The target is a single-stranded DNA-binding protein from Bacillota.

Target sequence: MLNKFMVAGRLTADPEIQTKGESRLCKFTIACDRPKRKGEENPETDFFTCTAWNRNADVIVDWFGKGDMVTLVGAVHINRYEKDGQKRSSTEVKVEEIHFNGGKKRENTATTANSYENPYAGTEDDPLF

Starting nanobody, numbered sequentially along its chain: QVQLQESGGGLVQAGGSLRLSCTASGRTFSDYPMGWFRQAPGKEREFVATVGRYGYSTDYADSVKGRFTISRDNAKNTVYLQMNSLKPEDTAVYYCAAVRYRRLRGVDEADYWGQGTQVTVSS

Structure prediction before any mutation:
């Protein structure tokens, strides 16, 4: 079945790689601004939790840091589980392709860099019901 | 700030091998993708090889693929360029370069440069 997701966005934090058995894993979040509406100072921002394995994890940690733009192709995975008697779900983008946007790293101010921090870090996933 | 110092250049006969080293001082070396560039007399500086922050990813100019190998040792703050099967066309000043969190492939993408080390390959 077709399951494809494409997004360009900026990393919210420096990525880290971890070893899981014989595999390598990088979980990271990208921020993607929506078009700015008339009269708004700041656009609404969507945050996508991404999971990259092995070669894709290597590329993310080797070449990208906080604030860097990346373009991804992947699949949306919705993980279902139960916590405290309540059914829960979490949504992630499983990375399949990584594309470089080219050019020099955009010079970010501390304010600009902070505007991409994930406000939902550490929150529970959405209830399924 | 990062300061970069190349070493290992010299005169070598065609077909020979040479290993260049670049040591970094200053801030954390592991924050930087690293690369080697070269500039022959009368030519523009050109890309040779690059390696990512952790050394998982490398890339090479077509003219050196299969002959040159880039690697890094983050514990020693050092990046290496192993050059095998050298040709007179490899004669150039070799420069070490670094950029923060970027694929380092173009000259205009480097934030920091070393002083350069001369490699001369005789016929």
């Amino acid at each position: 079945m077709l399951n494809k997701f494409m997004v360009a966005g900026r990393l919210t934090a420096d990525p880290e790689i971890q070893t899981k058995g014989e595999s390598r894993l990088c979980k990271f979040t990208i921020a993607c601004d929506r078009p700015k509406r008339k009269g708004e100072e700041n656009p609404e921002t969507d945050f996508f939790t991404c999971t990259a394995w092995n070669r894709n994890a290597d590329v993310i940690v080797d070449w990208f840091g906080k604030g860097d733009m990346v373009t991804l192709v992947g699949a949306v995975h919705i993980n279902r589980y139960e916590k405290d008697g309540q059914k829960r779900s979490s949504t992630e983008v499983k990375v399949e392709e990584i594309h470089f946007n080219g050019g020099k790293k955009r010079e970010n101010t501390a304010t600009t860099a902070n505007s991409y921090e994930n406000p939902y870090a550490g929150t529970e996933d959405d209830p399924l019901f | 700030q990062v300061q970069l110092q190349e070493s290992g250049g010299g005169l070598v006969q065609a077909g020979g091998s040479l290993r260049l080293s670049c040591t970094a001082s200053g801030r954390t070396f592991s924050d930087y993708p690293m690369g080697w560039f070269r500039q022959a007399p009368g030519k523009e500086r050109e890309f040779v090889a690059t390696v990512g922050r952790y050394g998982y990813s490398t890339d090479y100019a077509d003219s050196v693929k299969g002959r040159f190998t880039i690697s890094r040792d983050n514990a020693k703050n050092t990046v290496y360029l192993q050059m095998n099967s050298l040709k007179p066309e490899d004669t150039a000043v070799y420069y070490c370069a670094a950029v923060r969190y970027r694929r380092l492939r173009g000259v205009d993408e480097a934030d920091y440069w070393g002083q350069g080390t001369q490699v001369t390959v005789s016929s």

Every structure and binding outcome here is predicted from a modelled interface, not measured.

## Position 51

What is the expected binding outcome of glutamate in place of the binder's Val51? Probably diminished binding. Both side chains at this CDR2 position only graze target Trp63, so the contacts do not explain the loss. The starting design remains the parent sequence, which changes only when a variant improves on it.

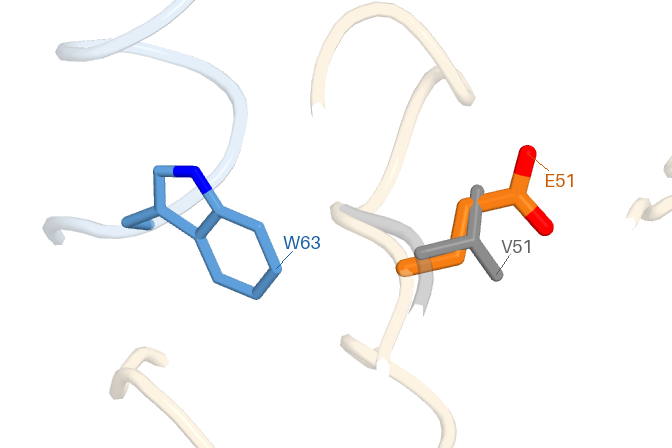
Glutamate (orange) in place of Val51 (gray), with target Trp63 (blue). In every panel, a dashed line is a polar contact in that particular model; some don't hold up in repeat predictions, and the text doesn't count them.

## Positions 57, 102 and 108

What do isoleucine in place of Ser57, glycine in place of Arg102 and glutamate in place of Asp108 do to the strength of the complex? They are predicted to strengthen it, and all three enter the parent sequence.

In CDR2, Ile57 gives up serine's side-chain hydrogen bond to target Asp62 but extends its packing from Asp62 and Trp63 to Arg55, Asp58 and Val59. A branched hydrocarbon plausibly suits this helical surface. In CDR3, Gly102 trades arginine's contacts with target Gly103 and Lys104 for a backbone hydrogen bond with Trp63, while Glu108 loses a backbone bond to Lys104. No single mutation can take the credit.

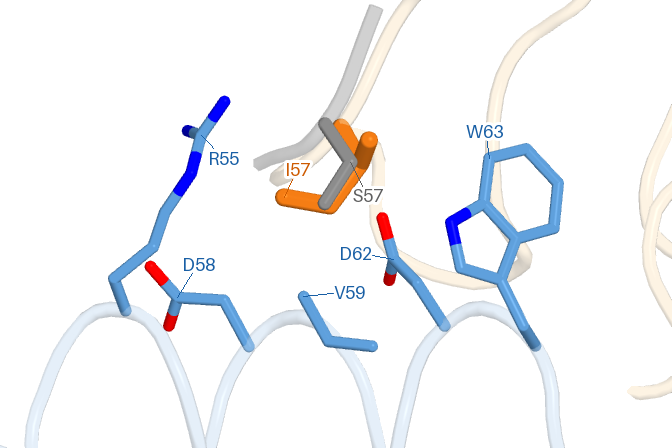
Isoleucine in place of Ser57, with target Arg55, Asp58, Val59, Asp62 and Trp63.

## Positions 53, 103 and 109

Do tryptophan in place of Arg53, tryptophan in place of Arg103 and glutamine in place of Glu109 improve recognition of the target? No, predicted recognition worsens greatly. Trp53 in CDR2 keeps its contacts with target Asp62 but loses a hydrogen bond to the Phe64 backbone. Trp103 in CDR3 still rests on target Trp63 but leaves Phe100, and position 109 stays peripheral. Rigid rings may fit less well than flexible arginines.

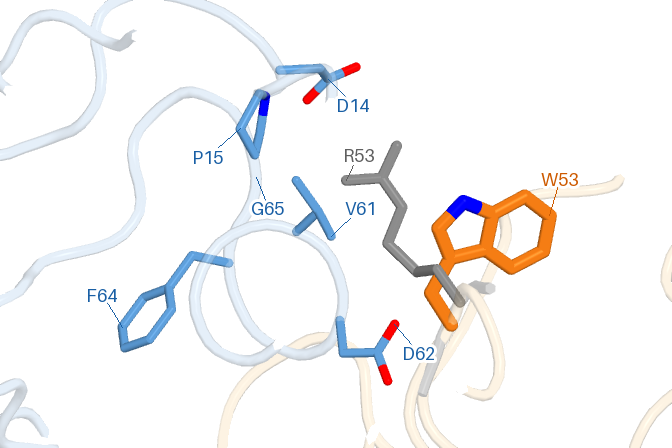
Tryptophan in place of Arg53, with target Asp14, Val61, Asp62 and Phe64.

## Positions 55, 56 and 103

With serine in place of Gly55, lysine in place of Tyr56 and glycine in place of Arg103, is binding tightened or loosened? Seemingly neither, in the model, so the parent sequence stands.

In CDR2, Ser55 only brushes target Asp62, and Lys56 keeps tyrosine's contacts except target Arg24, perhaps because its long carbon chain substitutes for the ring. The binder loses packing against target Trp63 and Phe100 at position 103, along with the backbone bond from its Gly102, without evident net cost.

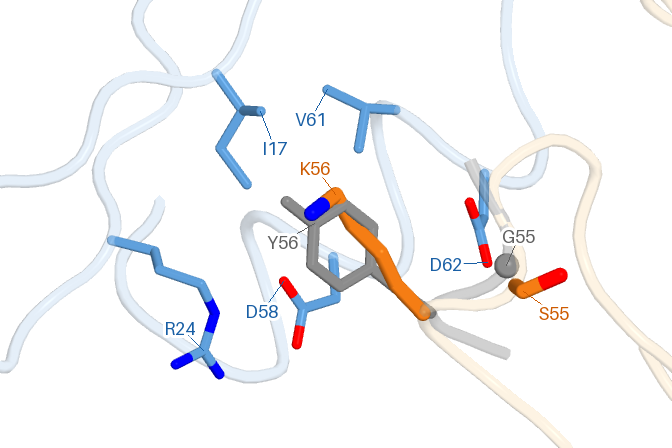
Lysine in place of Tyr56 and serine in place of Gly55, with target Ile17, Arg24 and Asp62.

## Positions 52 and 54

Does a variant with tryptophan in place of Gly52 and valine in place of Tyr54 bind better or worse than the parent sequence? Much worse, by prediction, and it cannot be placed reliably on the target. In the parent's CDR2, Tyr54 lies against target Val61, and Gly52 just reaches target Asp62 and Trp63. There may be no room for tryptophan, though valine could also contribute.

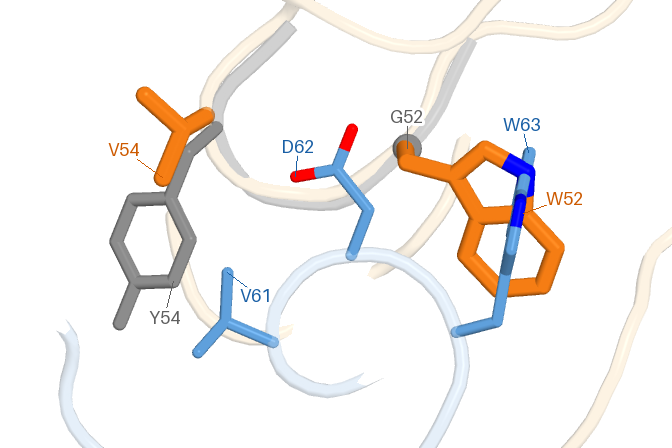
Valine in place of Tyr54 and tryptophan in place of Gly52, overlaid on the parent's pose beside target Val61, Asp62 and Trp63.

## Positions 54 and 106

Do lysine in place of Tyr54 and arginine in place of Gly106 give better affinity than the parent sequence has? Yes, predicted affinity is better, and both are carried forward.

Lys54 preserves the packing on target Val61 and the backbone hydrogen bond to Asp62, while Arg106 in CDR3 finds no lasting contact. Elsewhere, binder Arg53 gains a salt bridge with target Asp14 and packing on Phe64, and the binder's Gly55 backbone bonds to Asp62. Added positive charge may suit this acidic patch.

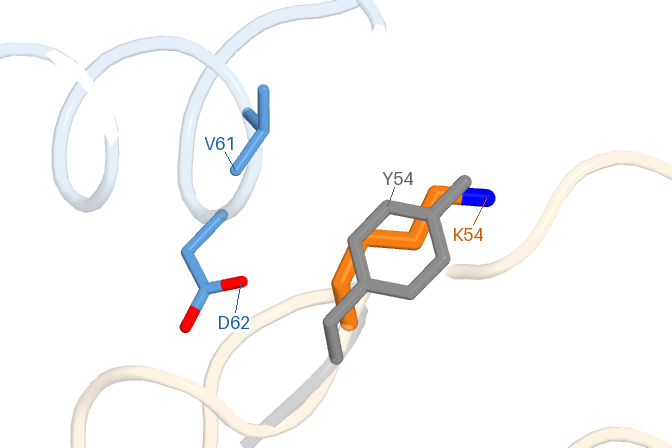
Lysine in place of Tyr54, with target Val61 and Asp62.

## Positions 52, 101 and 102

What binding outcome is expected from arginine in place of Gly52, histidine in place of Tyr101 and serine in place of Gly102? Probably greatly diminished binding, with no dependable model of the complex. In the parent's CDR3, Tyr101 contacts target Asp68, Met69 and Lys104, and Gly102 bonds to the target's Trp63 backbone. Either could be disturbed, and crowding at position 52 is again plausible.

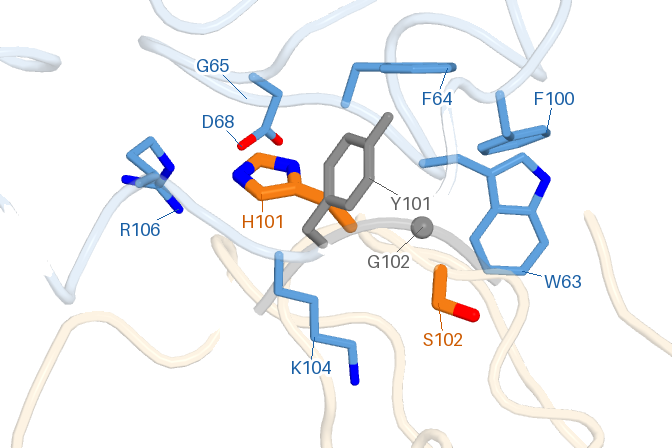
Histidine in place of Tyr101 and serine in place of Gly102, overlaid on the parent's pose beside target Trp63, Asp68 and Lys104.

## Positions 31, 54 and 100

What do serine in place of Asp31, threonine in place of Lys54 and serine in place of Arg100 do to the complex? They weaken it, according to the model. Ser100 in CDR3 loses a salt bridge with target Glu107. Thr54 exchanges packing on target Val61 for another hydrogen bond to Asp62, and binder Tyr56 stops packing against both. Position 31 in CDR1 has no stable contact either way. The lost charge pair and packing may outweigh the new bond.

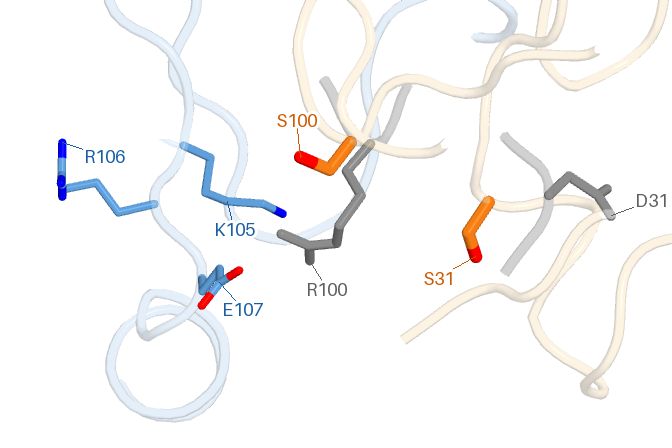
Serine in place of both Arg100 and Asp31, with target Lys105, Arg106 and Glu107.

## Positions 52, 102 and 111

Do leucine in place of Gly52, leucine in place of Gly102 and asparagine in place of Asp111 improve recognition? No, computed recognition is far worse, and the binder's placement becomes uncertain. Leucine adds bulk at two glycines close to target Trp63, while asparagine removes the CDR3 charge that pairs with target Lys104. Any of these could be responsible.

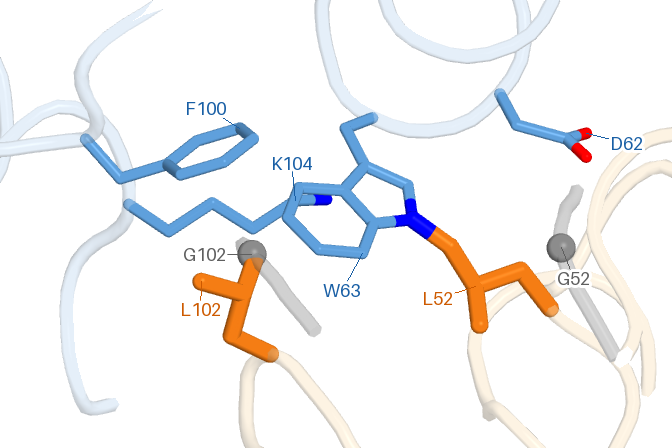
Leucine in place of both Gly102 and Gly52, with target Asp62, Trp63, Phe100 and Lys104.

## Position 99

With alanine in place of Val99, is binding tightened or loosened? Tightened, by the look of the model, and Ala99 joins the parent sequence. Valine only skims target Lys104, and alanine has no persistent contact. Binder Tyr101 gains packing on target Phe100, while binder Glu109 loses a backbone bond to Lys104. The benefit seems indirect, with a smaller side chain perhaps letting CDR3 settle differently.

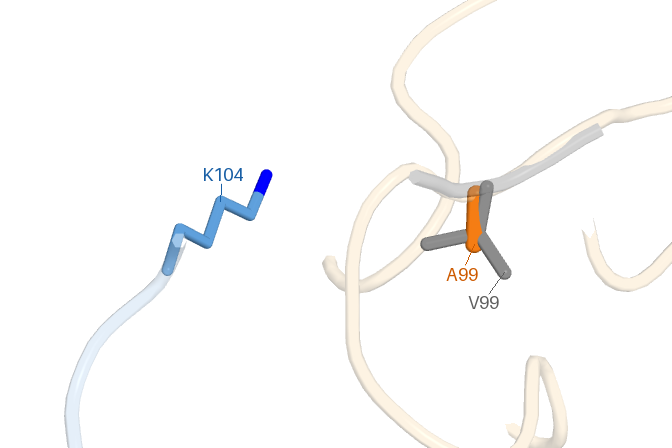
Alanine in place of Val99, with target Lys104.

## Positions 100 and 102

Would a variant with lysine in place of Arg100 and tyrosine in place of Gly102 bind better or worse? Worse; predicted binding drops sharply. Lys100 forms a salt bridge with target Glu107, and Tyr102 meets target Phe64 and Phe100 and bonds to the Met69 backbone. However, binder Tyr101 loses its own hold on Phe64, Asp68 and Met69. The new ring appears to displace its neighbor, so its contacts come at a price.

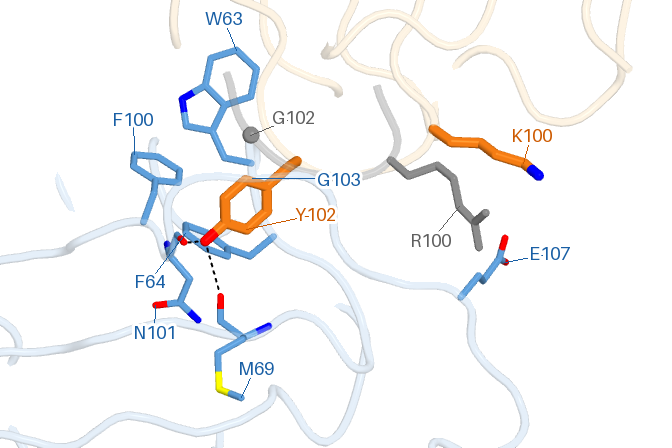
Tyrosine in place of Gly102 and lysine in place of Arg100, with target Phe64, Met69, Phe100 and Glu107.

## Position 57

Does tyrosine in place of Ile57 give better affinity? No, predicted affinity is poorer. Tyrosine adds hydrogen bonds to target Arg55 and still lies against Asp58, Val59 and Trp63, but it lacks isoleucine's packing on Arg55 and Asp62. Surface hydrogen bonds compete with water and may not repay the loss of a close fit.

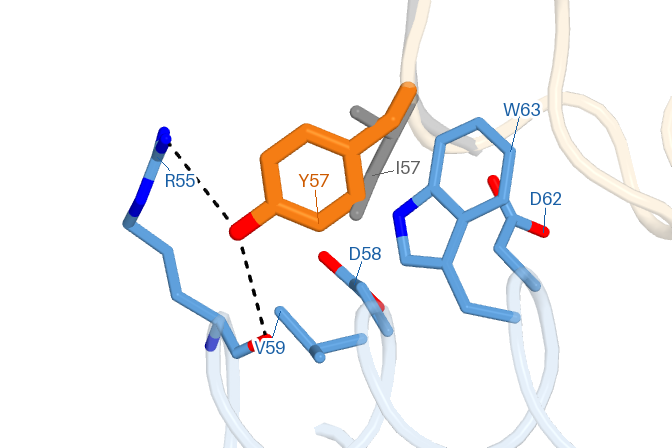
Tyrosine in place of Ile57, with target Arg55, Asp58, Val59, Asp62 and Trp63.

## Position 55

What is the expected outcome of leucine in place of Gly55? Probably much weaker binding. Leucine keeps the backbone bond to target Asp62 and adds packing on Ile17, Asp58, Val61 and Asp62, but binder Tyr56 loses Ile17 and Asp58. Even a new salt bridge between binder Lys54 and target Asp14 does not compensate. Leucine seems to take the tyrosine's space and may strain the loop.

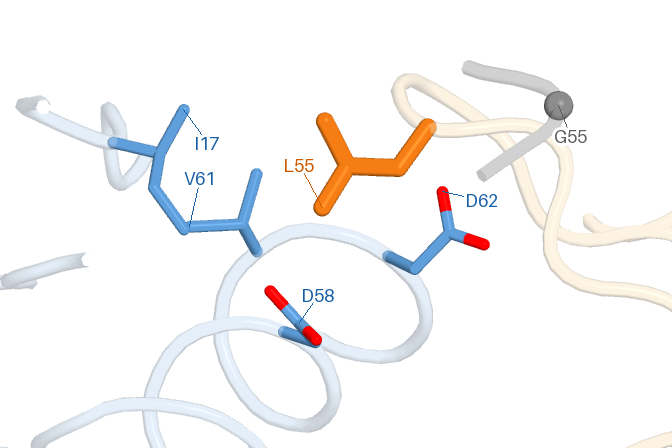
Leucine in place of Gly55, with the parent overlaid on the new pose beside target Ile17, Asp58, Val61 and Asp62.

## Positions 101 and 103

What do methionine in place of Tyr101 and isoleucine in place of Arg103 do to the strength of the complex? They are predicted to weaken it. Tyrosine bonds to the target's Met69 backbone and nestles among target Phe64, Asp68, Phe100, Gly102, Gly103 and Lys104. Methionine, with neither ring nor hydroxyl, reaches only Asp68 and Lys105. Ile103 retains packing on target Trp63 and Phe100, making position 101 the likelier cause.

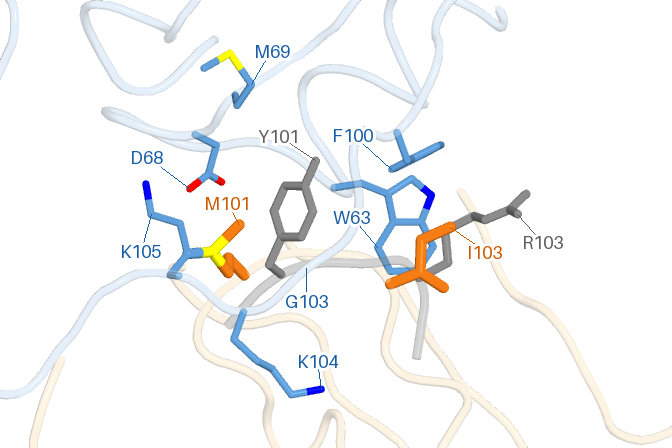
Methionine in place of Tyr101 and isoleucine in place of Arg103, with target Trp63, Asp68, Met69 and Phe100.

## Positions 100 and 103

Does glycine in place of both Arg100 and Arg103 improve recognition? No, modelled recognition worsens. Position 100 makes only glancing contact either way, while position 103 loses its packing on target Trp63 and Phe100. Yet an earlier variant tolerates glycine at 103, so that loss is an incomplete explanation. Two extra glycines might leave CDR3 too flexible.

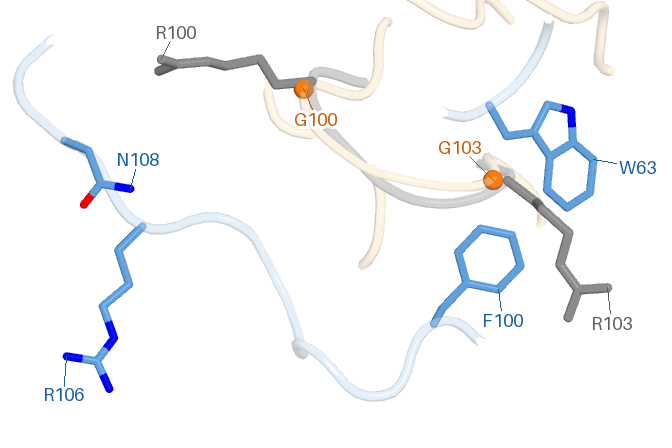
Glycine in place of both Arg100 and Arg103, with target Trp63, Phe100, Arg106 and Asn108.

## Position 54

With glutamine in place of Lys54, is binding tightened or loosened? Seemingly neither, by prediction, and lysine stays. Glutamine keeps the backbone hydrogen bond to target Asp62 but no longer leans on Val61. Binder Asp111 also loses its salt bridge with target Lys104, and binder Tyr101 its contact with target Gly103. The backbone bond may matter more here than lysine's charge.

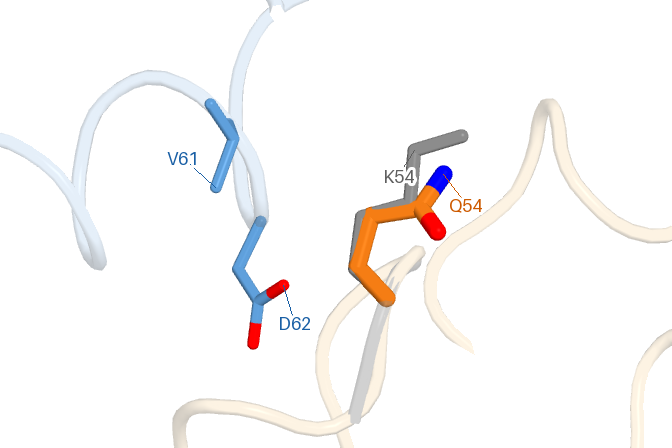
Glutamine in place of Lys54, with target Val61 and Asp62.

## Positions 57 and 109

Does a variant with asparagine in place of Ile57 and aspartate in place of Glu109 bind better or worse? Worse; predicted binding falls steeply. Asn57 adds hydrogen bonds to target Asp58 and Asp62 but surrenders packing on Arg55, Asp58 and Val59, again suggesting a preference for nonpolar contact. Position 109 has no regular partner before or after. Still, binder Tyr101 loses target Phe64, Met69 and Phe100, so the CDR3 mutation may contribute.

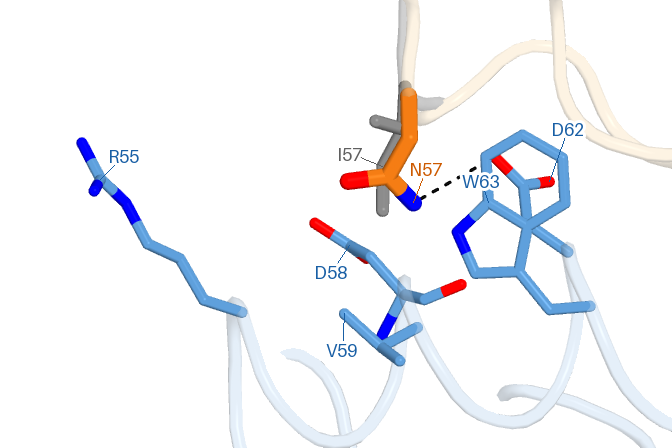
Asparagine in place of Ile57, with target Arg55, Asp58, Val59, Asp62 and Trp63.

## Position 102

Does isoleucine in place of the binder's Gly102 give better affinity? No, computed affinity is far poorer. Neither residue makes much contact itself, but with isoleucine, binder Tyr101 loses its hydrogen bond to target Met69 and its packing on Phe100. This lone mutation suggests that glycine's small size or backbone freedom helps seat the tyrosine.

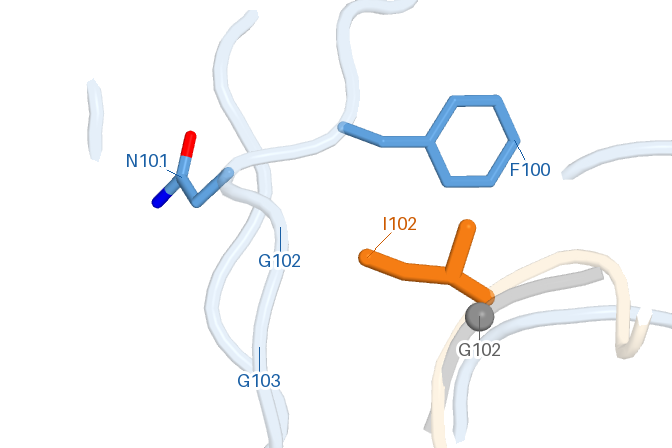
Isoleucine in place of binder Gly102, with target Phe100, Asn101, Gly102 and Gly103.

## What the predictions favor

The best design is the variant that introduces Ala99. It also carries Lys54, Ile57, Gly102, Arg106 and Glu108, has a confidently modelled interface, and is predicted to bind far better than the start.

Its sequence: QVQLQESGGGLVQAGGSLRLSCTASGRTFSDYPMGWFRQAPGKEREFVATVGRKGYITDYADSVKGRFTISRDNAKNTVYLQMNSLKPEDTAVYYCAAARYGRLRRVEEADYWGQGTQVTVSS

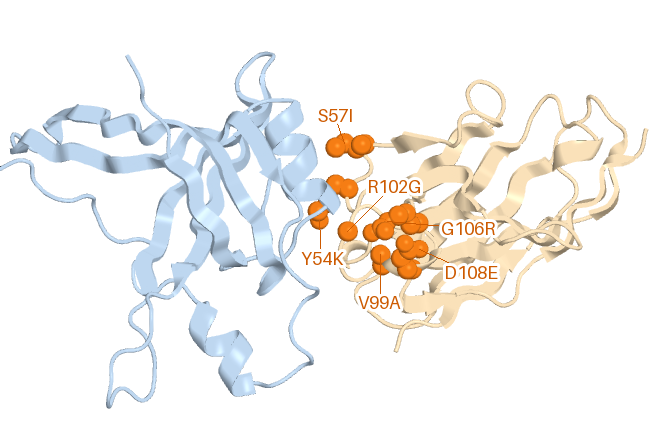
The final complex, with the target pale blue, the binder pale orange and side chains that differ from the start as orange spheres.

The predictions favor a CDR2 that grips the target's helix, with backbone hydrogen bonds from binder positions 53 to 57 converging on target Asp62. Position 57 does best with branched, nonpolar isoleucine. Tyr56 supplies broad packing, which lysine can apparently approximate, and Arg53 rests against target Asp62 and Phe64. Position 54 accepts a long polar side chain, either lysine or glutamine.

In CDR3, they favor tyrosine at 101, with its ring among target Phe64, Asp68 and Phe100 and a hydrogen bond to the Met69 backbone, supported by a small alanine at 99 and glycine at 102. Binder Pro33 and Arg103 cover target Trp63, though the arginine is not always needed.

The predictions argue against bulk at binder positions 55 and 102, and probably at 52, which is never changed alone. They also disfavor glutamate at 51 and trading the packing at 57 for hydrogen bonds. New contacts tend not to pay when they dislodge the binder's Tyr56 or Tyr101.